The binder covers a broad, arginine-rich surface of the regulatory protein RecX from Betaproteobacteria, where several helices and their connecting loops display aromatic side chains among the positive charges.

Target sequence: MSVVDLQKKALDLLARREHSRQELQRKLSRLDADSAEIAAALDALEARGWLSDARFAAAYVRANAARFGRFRLEQALRELGIADALIREALDNLPEDDTELLRARTVWQKRFRERPRDEQERARQARFLQSRGFAYEVIRKVIAGLEDE

Starting 90-residue minibinder: GDIEDEAYEILDRGNHNALPLKLHESIGEMEQLVAEALDLGLSDRDLREFERLHGRFRDLVEDDEEESVIEDAFNDVMRFLRRVRRRLRR

In silico complex, binder last:
């Protein structure tokens, strides 16, 4: 495929949703195309502002922050090829009234119906929040707050 | 423990931005079915089948397949989870 044909295919994908550069590179690599031609097509789209890892990262965080803490969001974005500086920027743009603690409480409420009754259940609930990517300090505050209720 | 952690890892795979709008509300229903199955005693065998079906669904989403194809794969996951819940409630 030519660079122009690759650009048209990439634009069709971007019209449906934001993509990371790495996502597009993977999808275009399935076509019978040289890697240098793919890079040139993606460079052209980046230069025109149609492809943006920054917008992709912002959209990803917006869609997923209600379910995950910062560590998990960082991991997912790295796996999608987003540079660390852009990951930090996307996470730092979360609204101030959407705190990590509030998100962790919401995630807890979606999974559990009862506060922990013993140490075994406390460890289980803490492990769940850890798996969602919340920091230890945040988890500790969520669990401590449940004891006061 | 291990089964619960793996179930949530499977649920959380992929980029929700790629999901057809019709299915955004239904993803919450899938998560609830998984939570119920875990509370009832989801087995490792059922977890492996969930992983296989969910993986197919996620691959189709990430590949930007036609919405009807994605919806069919989603419904396969939902039918499986409902069968598991029904079996575990017996």
């Amino acid at each position: 495929m030519s660079v122009v044909d690759l650009q048209k295919k990439a634009l069709d994908l971007l019209a449906r949703r934001e993509h990371s550069r790495q996502e597009l590179q993977r999808k275009l690599s399935r076509l019978d195309a040289d890697s240098a031609e793919i890079a040139a097509a993606l460079d052209a789209l980046e230069a025109r502002g149609w492809l943006s890892d920054a917008r992709f990262a912002a959209a990803y965080v917006r869609a997923n922050a209600a379910r995950f803490g910062r560590f998990r969001l960082e991991q997912a974005l790295r796996e999608l090829g987003i540079a660390d500086a852009l990951i930090r920027e996307a996470l730092d743009n979360l609204p101030e009234d959407d705190t990590e603690l509030l998100r962790a409480r919401t995630v807890w409420q979606k999974r559990f119906r009862e506060r922990p009754r013993d140490e075994q259940e406390r460890a289980r609930q803490a492990r769940f929040l850890q798996s969602r990517g919340f920091a230890y300090e945040v988890i500790r505050k969520v669990i401590a707050g449940l004891e006061d209720e | 423990g291990d089964i619960e952690d793996e179930a949530y890892e499977i649920l959380d795979r992929g980029n929700h931005n790629a999901l057809p709008l019709k299915l955004h509300e239904s993803i919450g229903e899938m998560e609830q079915l998984v939570a119920e199955a875990l509370d009832l005693g989801l087995s490792d065998r059922d977890l492996r089948e969930f992983e296989r079906l969910h993986g197919r669904f996620r691959d189709l989403v990430e590949d930007d397949e036609e919405e009807s194809v994605i919806e069919d794969a989603f419904n396969d996951v939902m039918r499986f989870l409902r069968r598991v819940r029904r079996r575990l409630r017996r």

All structures and binding outcomes here are computed; none comes from an assay. Each variant is built on the running best and compared with it.

## Variant 1: D12N

Predicted binding is greatly improved by D12N. In the binder's first helix, Asp12 forms salt bridges with target Arg67 and Arg132 and rests against Phe68. Asn12 gives up both bridges but keeps target Phe68, adds contact with Arg72 and hydrogen-bonds to the Ser131 backbone. An amide can donate a hydrogen bond where a carboxylate cannot, which may matter more here than charge. D12N is carried forward.

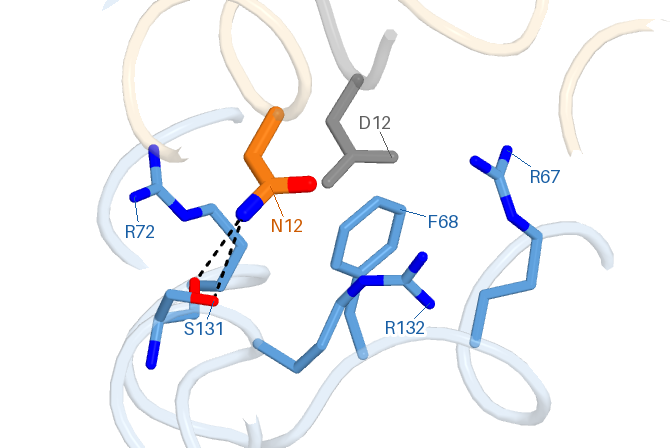
D12N, with the old side chain gray, the new one orange, and target Arg67, Phe68, Arg72, Ser131 and Arg132 blue. Throughout, dashed lines are the polar contacts of just the one model drawn; some don't hold up in repeat predictions, and the text doesn't count them.

## Variant 2: N15D, N17Y, E25D

Together, N15D, N17Y and E25D underperform in silico. In the binder loop, position 15 trades target Glu23 and Leu80 for a hydrogen bond to Tyr60 and a salt bridge with Arg72. Binder Tyr17 keeps target Tyr60 and reaches Arg17 and Phe56, but loses the hydrogen bond to Asn64. Position 25 has no stable target contact either way. No single mutation can be blamed.

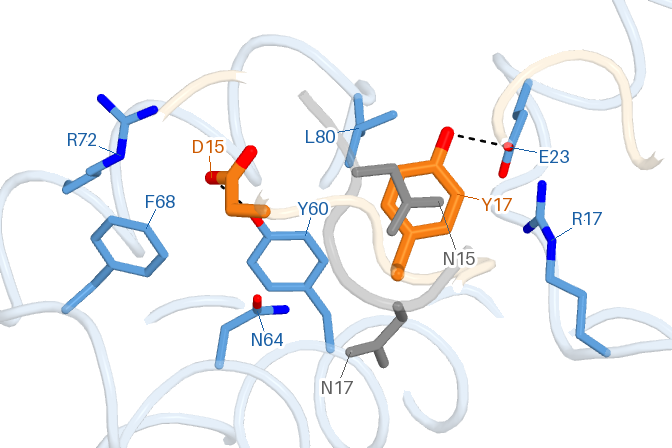
N17Y and N15D, with target residues including Arg17, Glu23, Tyr60, Asn64 and Arg72.

## Variant 3: N15Y

N15Y is predicted to be damaging. Binder Asn15 hydrogen-bonds to target Glu23 and touches Leu80, whereas tyrosine only grazes Tyr60, Asn64 and Arg67. Binder His16 and Asn17 also lose contacts, suggesting that the larger ring unsettles the loop.

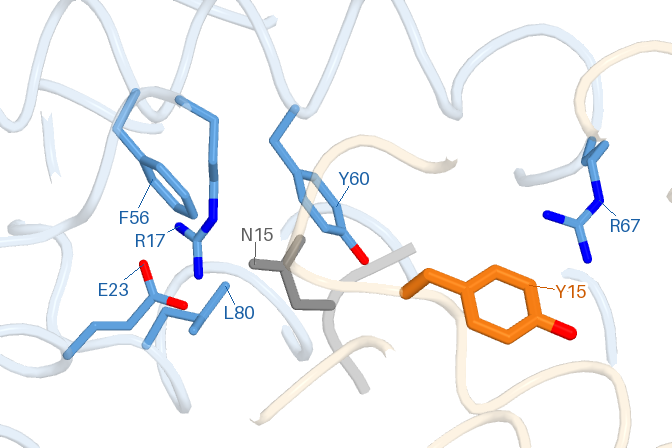
N15Y, with target Arg17, Glu23, Phe56, Tyr60, Arg67 and Leu80.

## Variant 4: Q32E

With Q32E, predicted binding is sharply reduced. Gln32, in the binder's second helix, skims target Lys110 and Arg111, and glutamate skims only Arg111, forming no salt bridge. Elsewhere, binder Glu4 loses its bridge to target Arg124, and binder Asp64 its hydrogen bond to target His19. The faint local contacts do not explain so large a penalty.

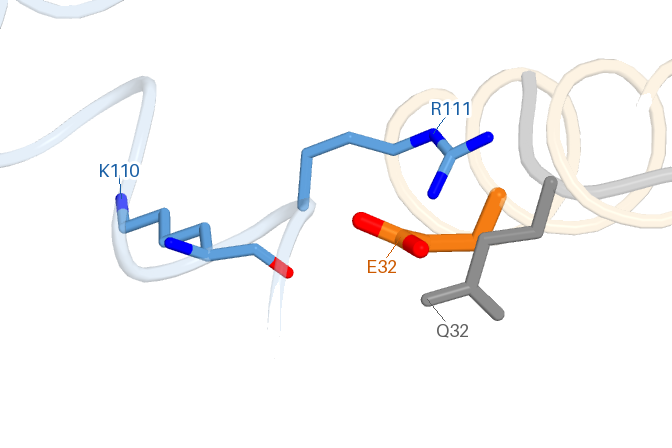
Q32E beside target Lys110 and Arg111.

## Variant 5: Y8F

Y8F underperforms in silico. The binder's first-helix ring stays against target Phe128 but exchanges Ser131 for Arg111, and hydrogen bonds to target Asn64 and Arg17 disappear elsewhere. Only a hydroxyl is removed, and it makes no hydrogen bond to the target in the running best, so the cause is unclear.

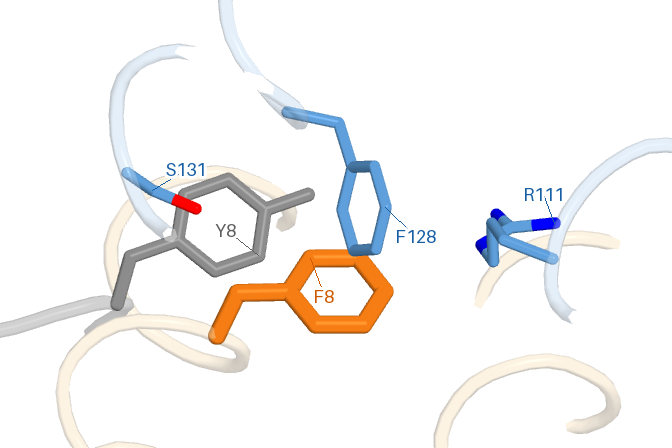
Y8F, with target Arg111, Phe128 and Ser131.

## Variant 6: E9D

Predicted binding is reduced by E9D. Both acids at this first-helix position form a salt bridge with target Arg72. Aspartate is one methylene shorter and might make the pair with poorer geometry, but the contacts themselves show no difference.

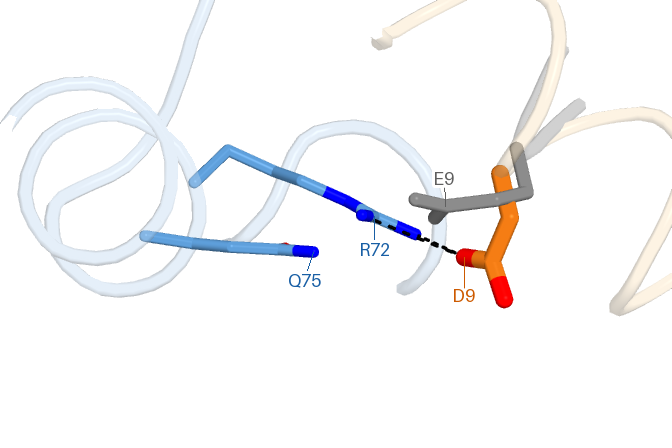
E9D, with target Arg72 and Gln75.

## Variant 7: A35F

A35F is predicted to be advantageous. Ala35, in the binder's second helix, reaches only target Arg111, while phenylalanine lies against Lys110, Arg111 and Phe128. Lysine and arginine have long hydrocarbon stems, which together with target Phe128 probably give the ring a nonpolar seat. Among other shifts, binder Glu4 regains a salt bridge with target Arg111. A35F joins D12N in the running best.

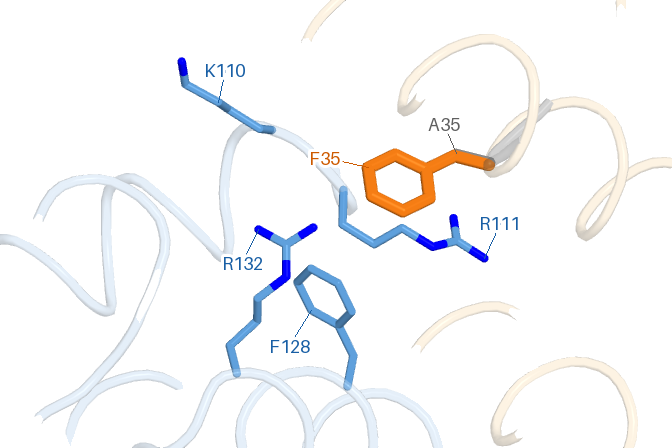
A35F, with the old binder laid onto the new pose, beside target Lys110, Arg111, Phe128 and Arg132.

## Variant 8: H16Y

Predicted binding is essentially unchanged by H16Y. Binder His16 both touches and hydrogen-bonds to target Arg67. Tyrosine keeps the contact without the bond, so that bond appears dispensable. The running best stays as it is.

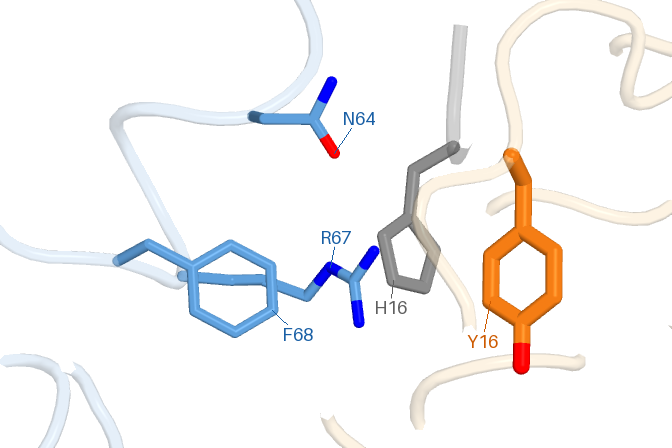
H16Y, with target Asn64, Arg67 and Phe68.

## Variant 9: R13Q, H16Y, I27Y

The combination of R13Q, H16Y and I27Y outperforms the running best in silico. Binder Tyr16 now lies against target Ala63 and Arg67, with a backbone hydrogen bond to Asn64. New hydrogen bonds also link the backbone at binder Gly14 to target Arg67, and binder Asn15 to target Asn64. Before and after, binder positions 13 and 27 only brush target Arg72 and Arg67, respectively.

A better-seated loop may explain the gain, as may removing a positive charge near a basic surface. H16Y alone is neutral, so at least one companion seems necessary, though neither is isolated. All three are carried forward.

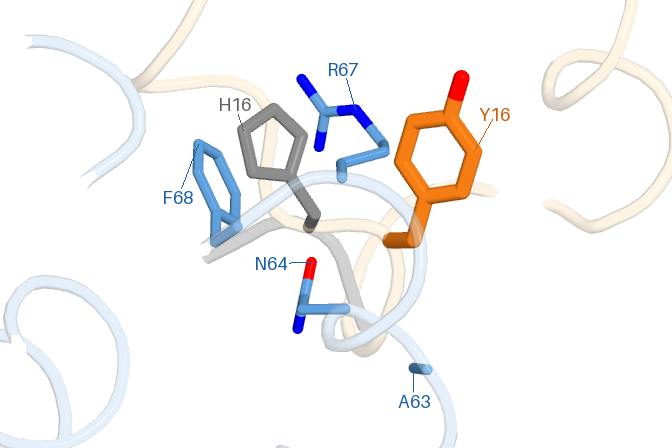
H16Y within the triple variant, with target Ala63, Asn64, Arg67 and Phe68.

## Variant 10: F35Q

F35Q is predicted to be severely damaging. Glutamine touches and hydrogen-bonds to target Arg111 but lets go of Lys110 and Phe128. Hydrogen bonds at binder Leu11, Gly14 and Asn15 vanish too. A polar link seems a poor substitute for the ring's broad contact.

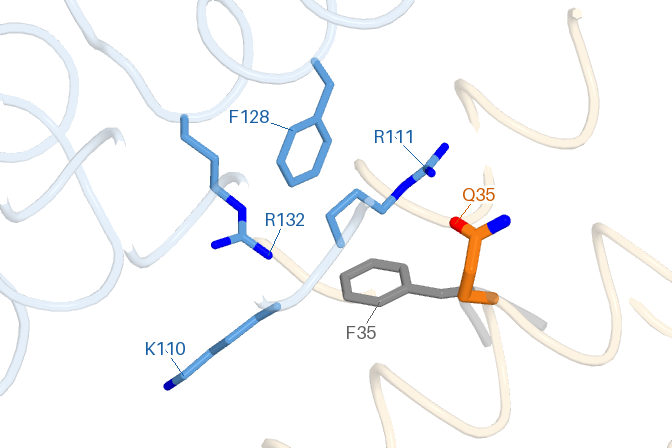
F35Q, with target Lys110, Arg111, Phe128 and Arg132.

## Variant 11: F35D

Predicted binding is greatly reduced with F35D. Aspartate forms a salt bridge with target Arg111, yet Lys110 and Phe128 are again lost, along with contacts at binder Gly14 and Asn15. Taken with alanine and glutamine, this suggests that the site rewards nonpolar coverage over charge pairing.

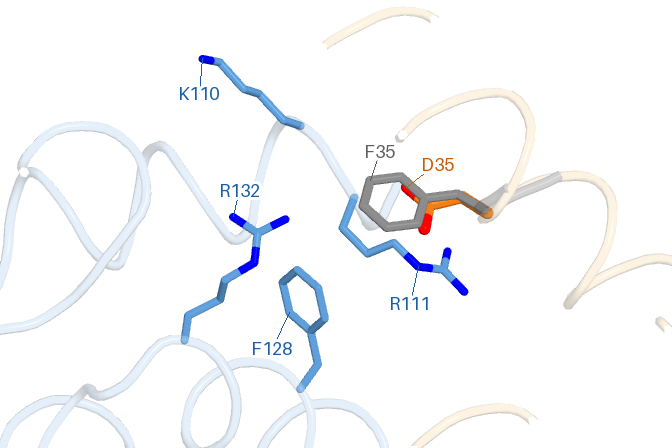
F35D beside target Lys110, Arg111, Phe128 and Arg132.

## Variant 12: E66D

E66D is predicted to be tolerated, with no clear gain, and is not kept. Either acid in this binder loop makes only glancing contact with target Arg16, so its length probably matters little.

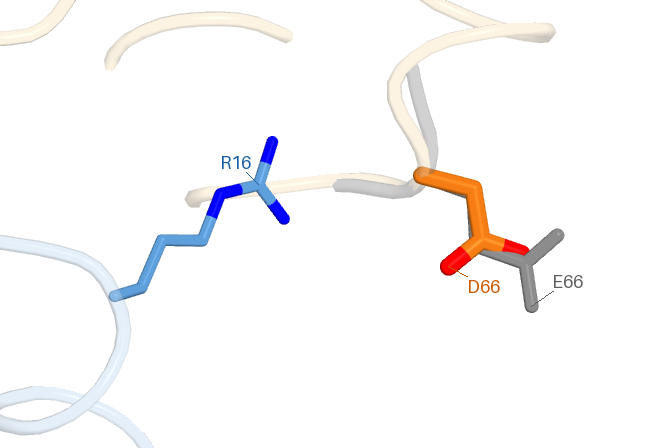
E66D beside target Arg16.

## Variant 13: Y16F

Y16F leaves predicted binding about unchanged. Phenylalanine preserves the contacts with target Ala63 and Arg67 and the backbone hydrogen bond to Asn64, so the hydroxyl seems unnecessary. Binder Asp64 loses some contact with target Leu13 and Arg16 at no evident cost. The running best retains tyrosine.

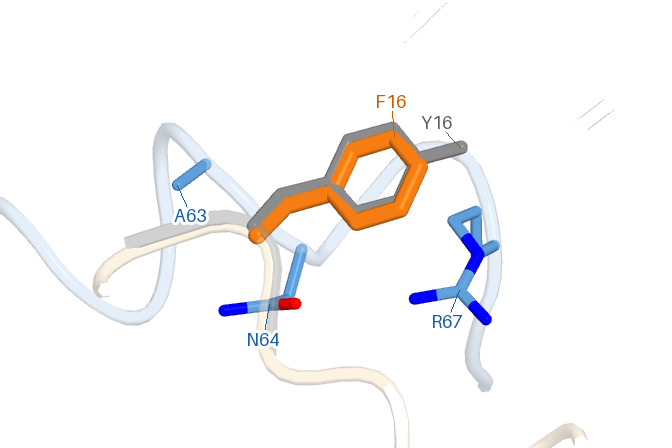
Y16F, with target Ala63, Asn64 and Arg67.

## Variant 14: Y8I

Y8I performs on a par with the running best in silico and is not adopted. Binder Tyr8 now hydrogen-bonds to target Arg111 and touches Arg111, Phe128 and Ser131, while isoleucine keeps only Phe128. Neither ring nor hydroxyl therefore looks essential. The contacts do not explain why phenylalanine fares worse, although that comparison uses an earlier running best.

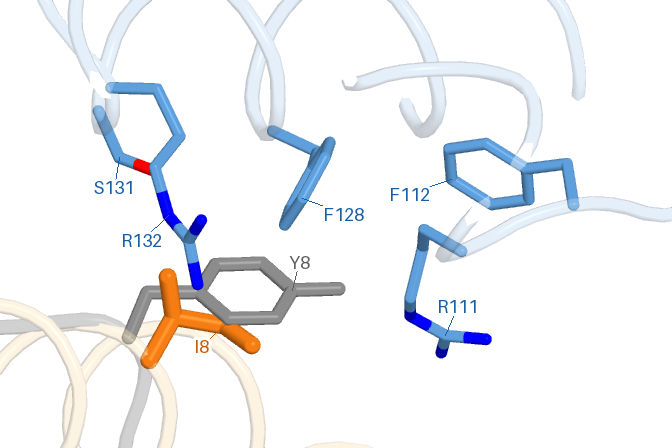
Y8I, with target Arg111, Phe112, Phe128, Ser131 and Arg132.

## Variant 15: Y8A, Y16D, N17F

Predicted binding is reduced when Y8A, Y16D and N17F are combined. Binder Ala8 retains only target Phe128, and binder Asp16 leaves target Ala63 and Arg67, scarcely reaching Asn64. Binder Phe17 spreads from target Tyr60 onto Glu18, Phe56, Ala59 and Ala63. That wider contact may fail to offset the losses, but the three effects cannot be separated.

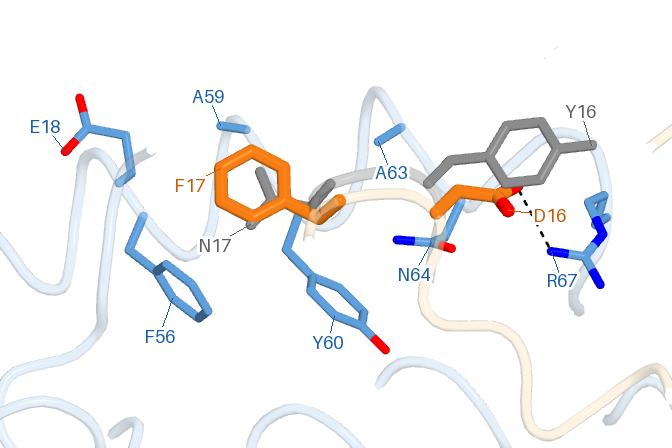
N17F and Y16D, with target residues including Phe56, Tyr60, Ala63, Asn64 and Arg67.

## Variant 16: N12W, A18Y, D39R

The set N12W, A18Y and D39R underperforms by a wide margin in silico. Binder Trp12 touches target Phe68, Ser131 and Arg132 but lacks asparagine's hydrogen bonds to the latter two. Binder Tyr18 loses alanine's contact with target Arg17. Binder Arg39 forfeits salt bridges to target Arg111 and Arg124 and, despite a hydrogen bond to the Lys110 backbone, sits near the like-charged Arg113. The whole pose shifts, plausibly through added bulk and repulsion, so individual blame is uncertain.

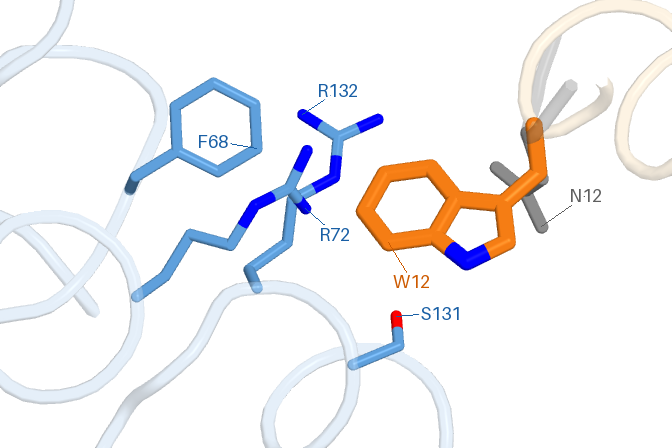
N12W, with the old binder laid onto the new pose, beside target Phe68, Arg72, Ser131 and Arg132.

## The overall best

Variant 9 is the overall best, carrying D12N, R13Q, H16Y, I27Y and A35F. Its predicted binding is greatly improved over the start, and its interface is modelled with confidence.

Final sequence: GDIEDEAYEILNQGNYNALPLKLHESYGEMEQLVFEALDLGLSDRDLREFERLHGRFRDLVEDDEEESVIEDAFNDVMRFLRRVRRRLRR

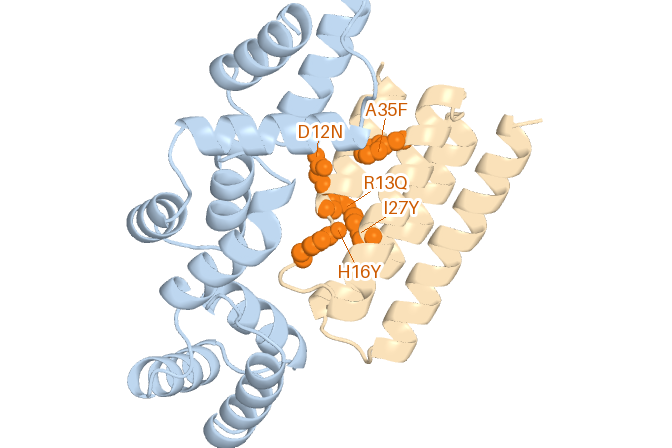
The final complex, with the target pale blue, the binder pale orange and side chains that differ from the start as orange spheres.

## What RecX wants from a binder

The predictions most clearly favor a small neutral amide at binder position 12, hydrogen-bonded to the target Ser131 backbone, and an aromatic ring at 35, covering target Lys110, Arg111 and Phe128. In the binder loop they favor asparagine at 15 and accept histidine, tyrosine or phenylalanine at 16, with Gln13, Tyr16 and Tyr27 supported only as a set. Binder position 8 accepts tyrosine or isoleucine against target Phe128.

Acids surround these contacts in the best model. Binder Glu4 and Asp39 pair with target Arg111 and Arg124, binder Glu9 with target Arg72, and binder Glu31 with target Arg67 and Arg132. Binder Asp63 and Asp64 engage target Arg30, Arg17 and Lys27. Of these acids, only Glu9 is varied alone, and the longer side chain is preferred.

A basic target does not welcome acid everywhere, however. The predictions disfavor it at binder positions 12, 32 and 35. They also disfavor glutamine at 35, tyrosine at 15, phenylalanine at 8, and the combination of large rings at 12 and 18 with a charge reversal at 39.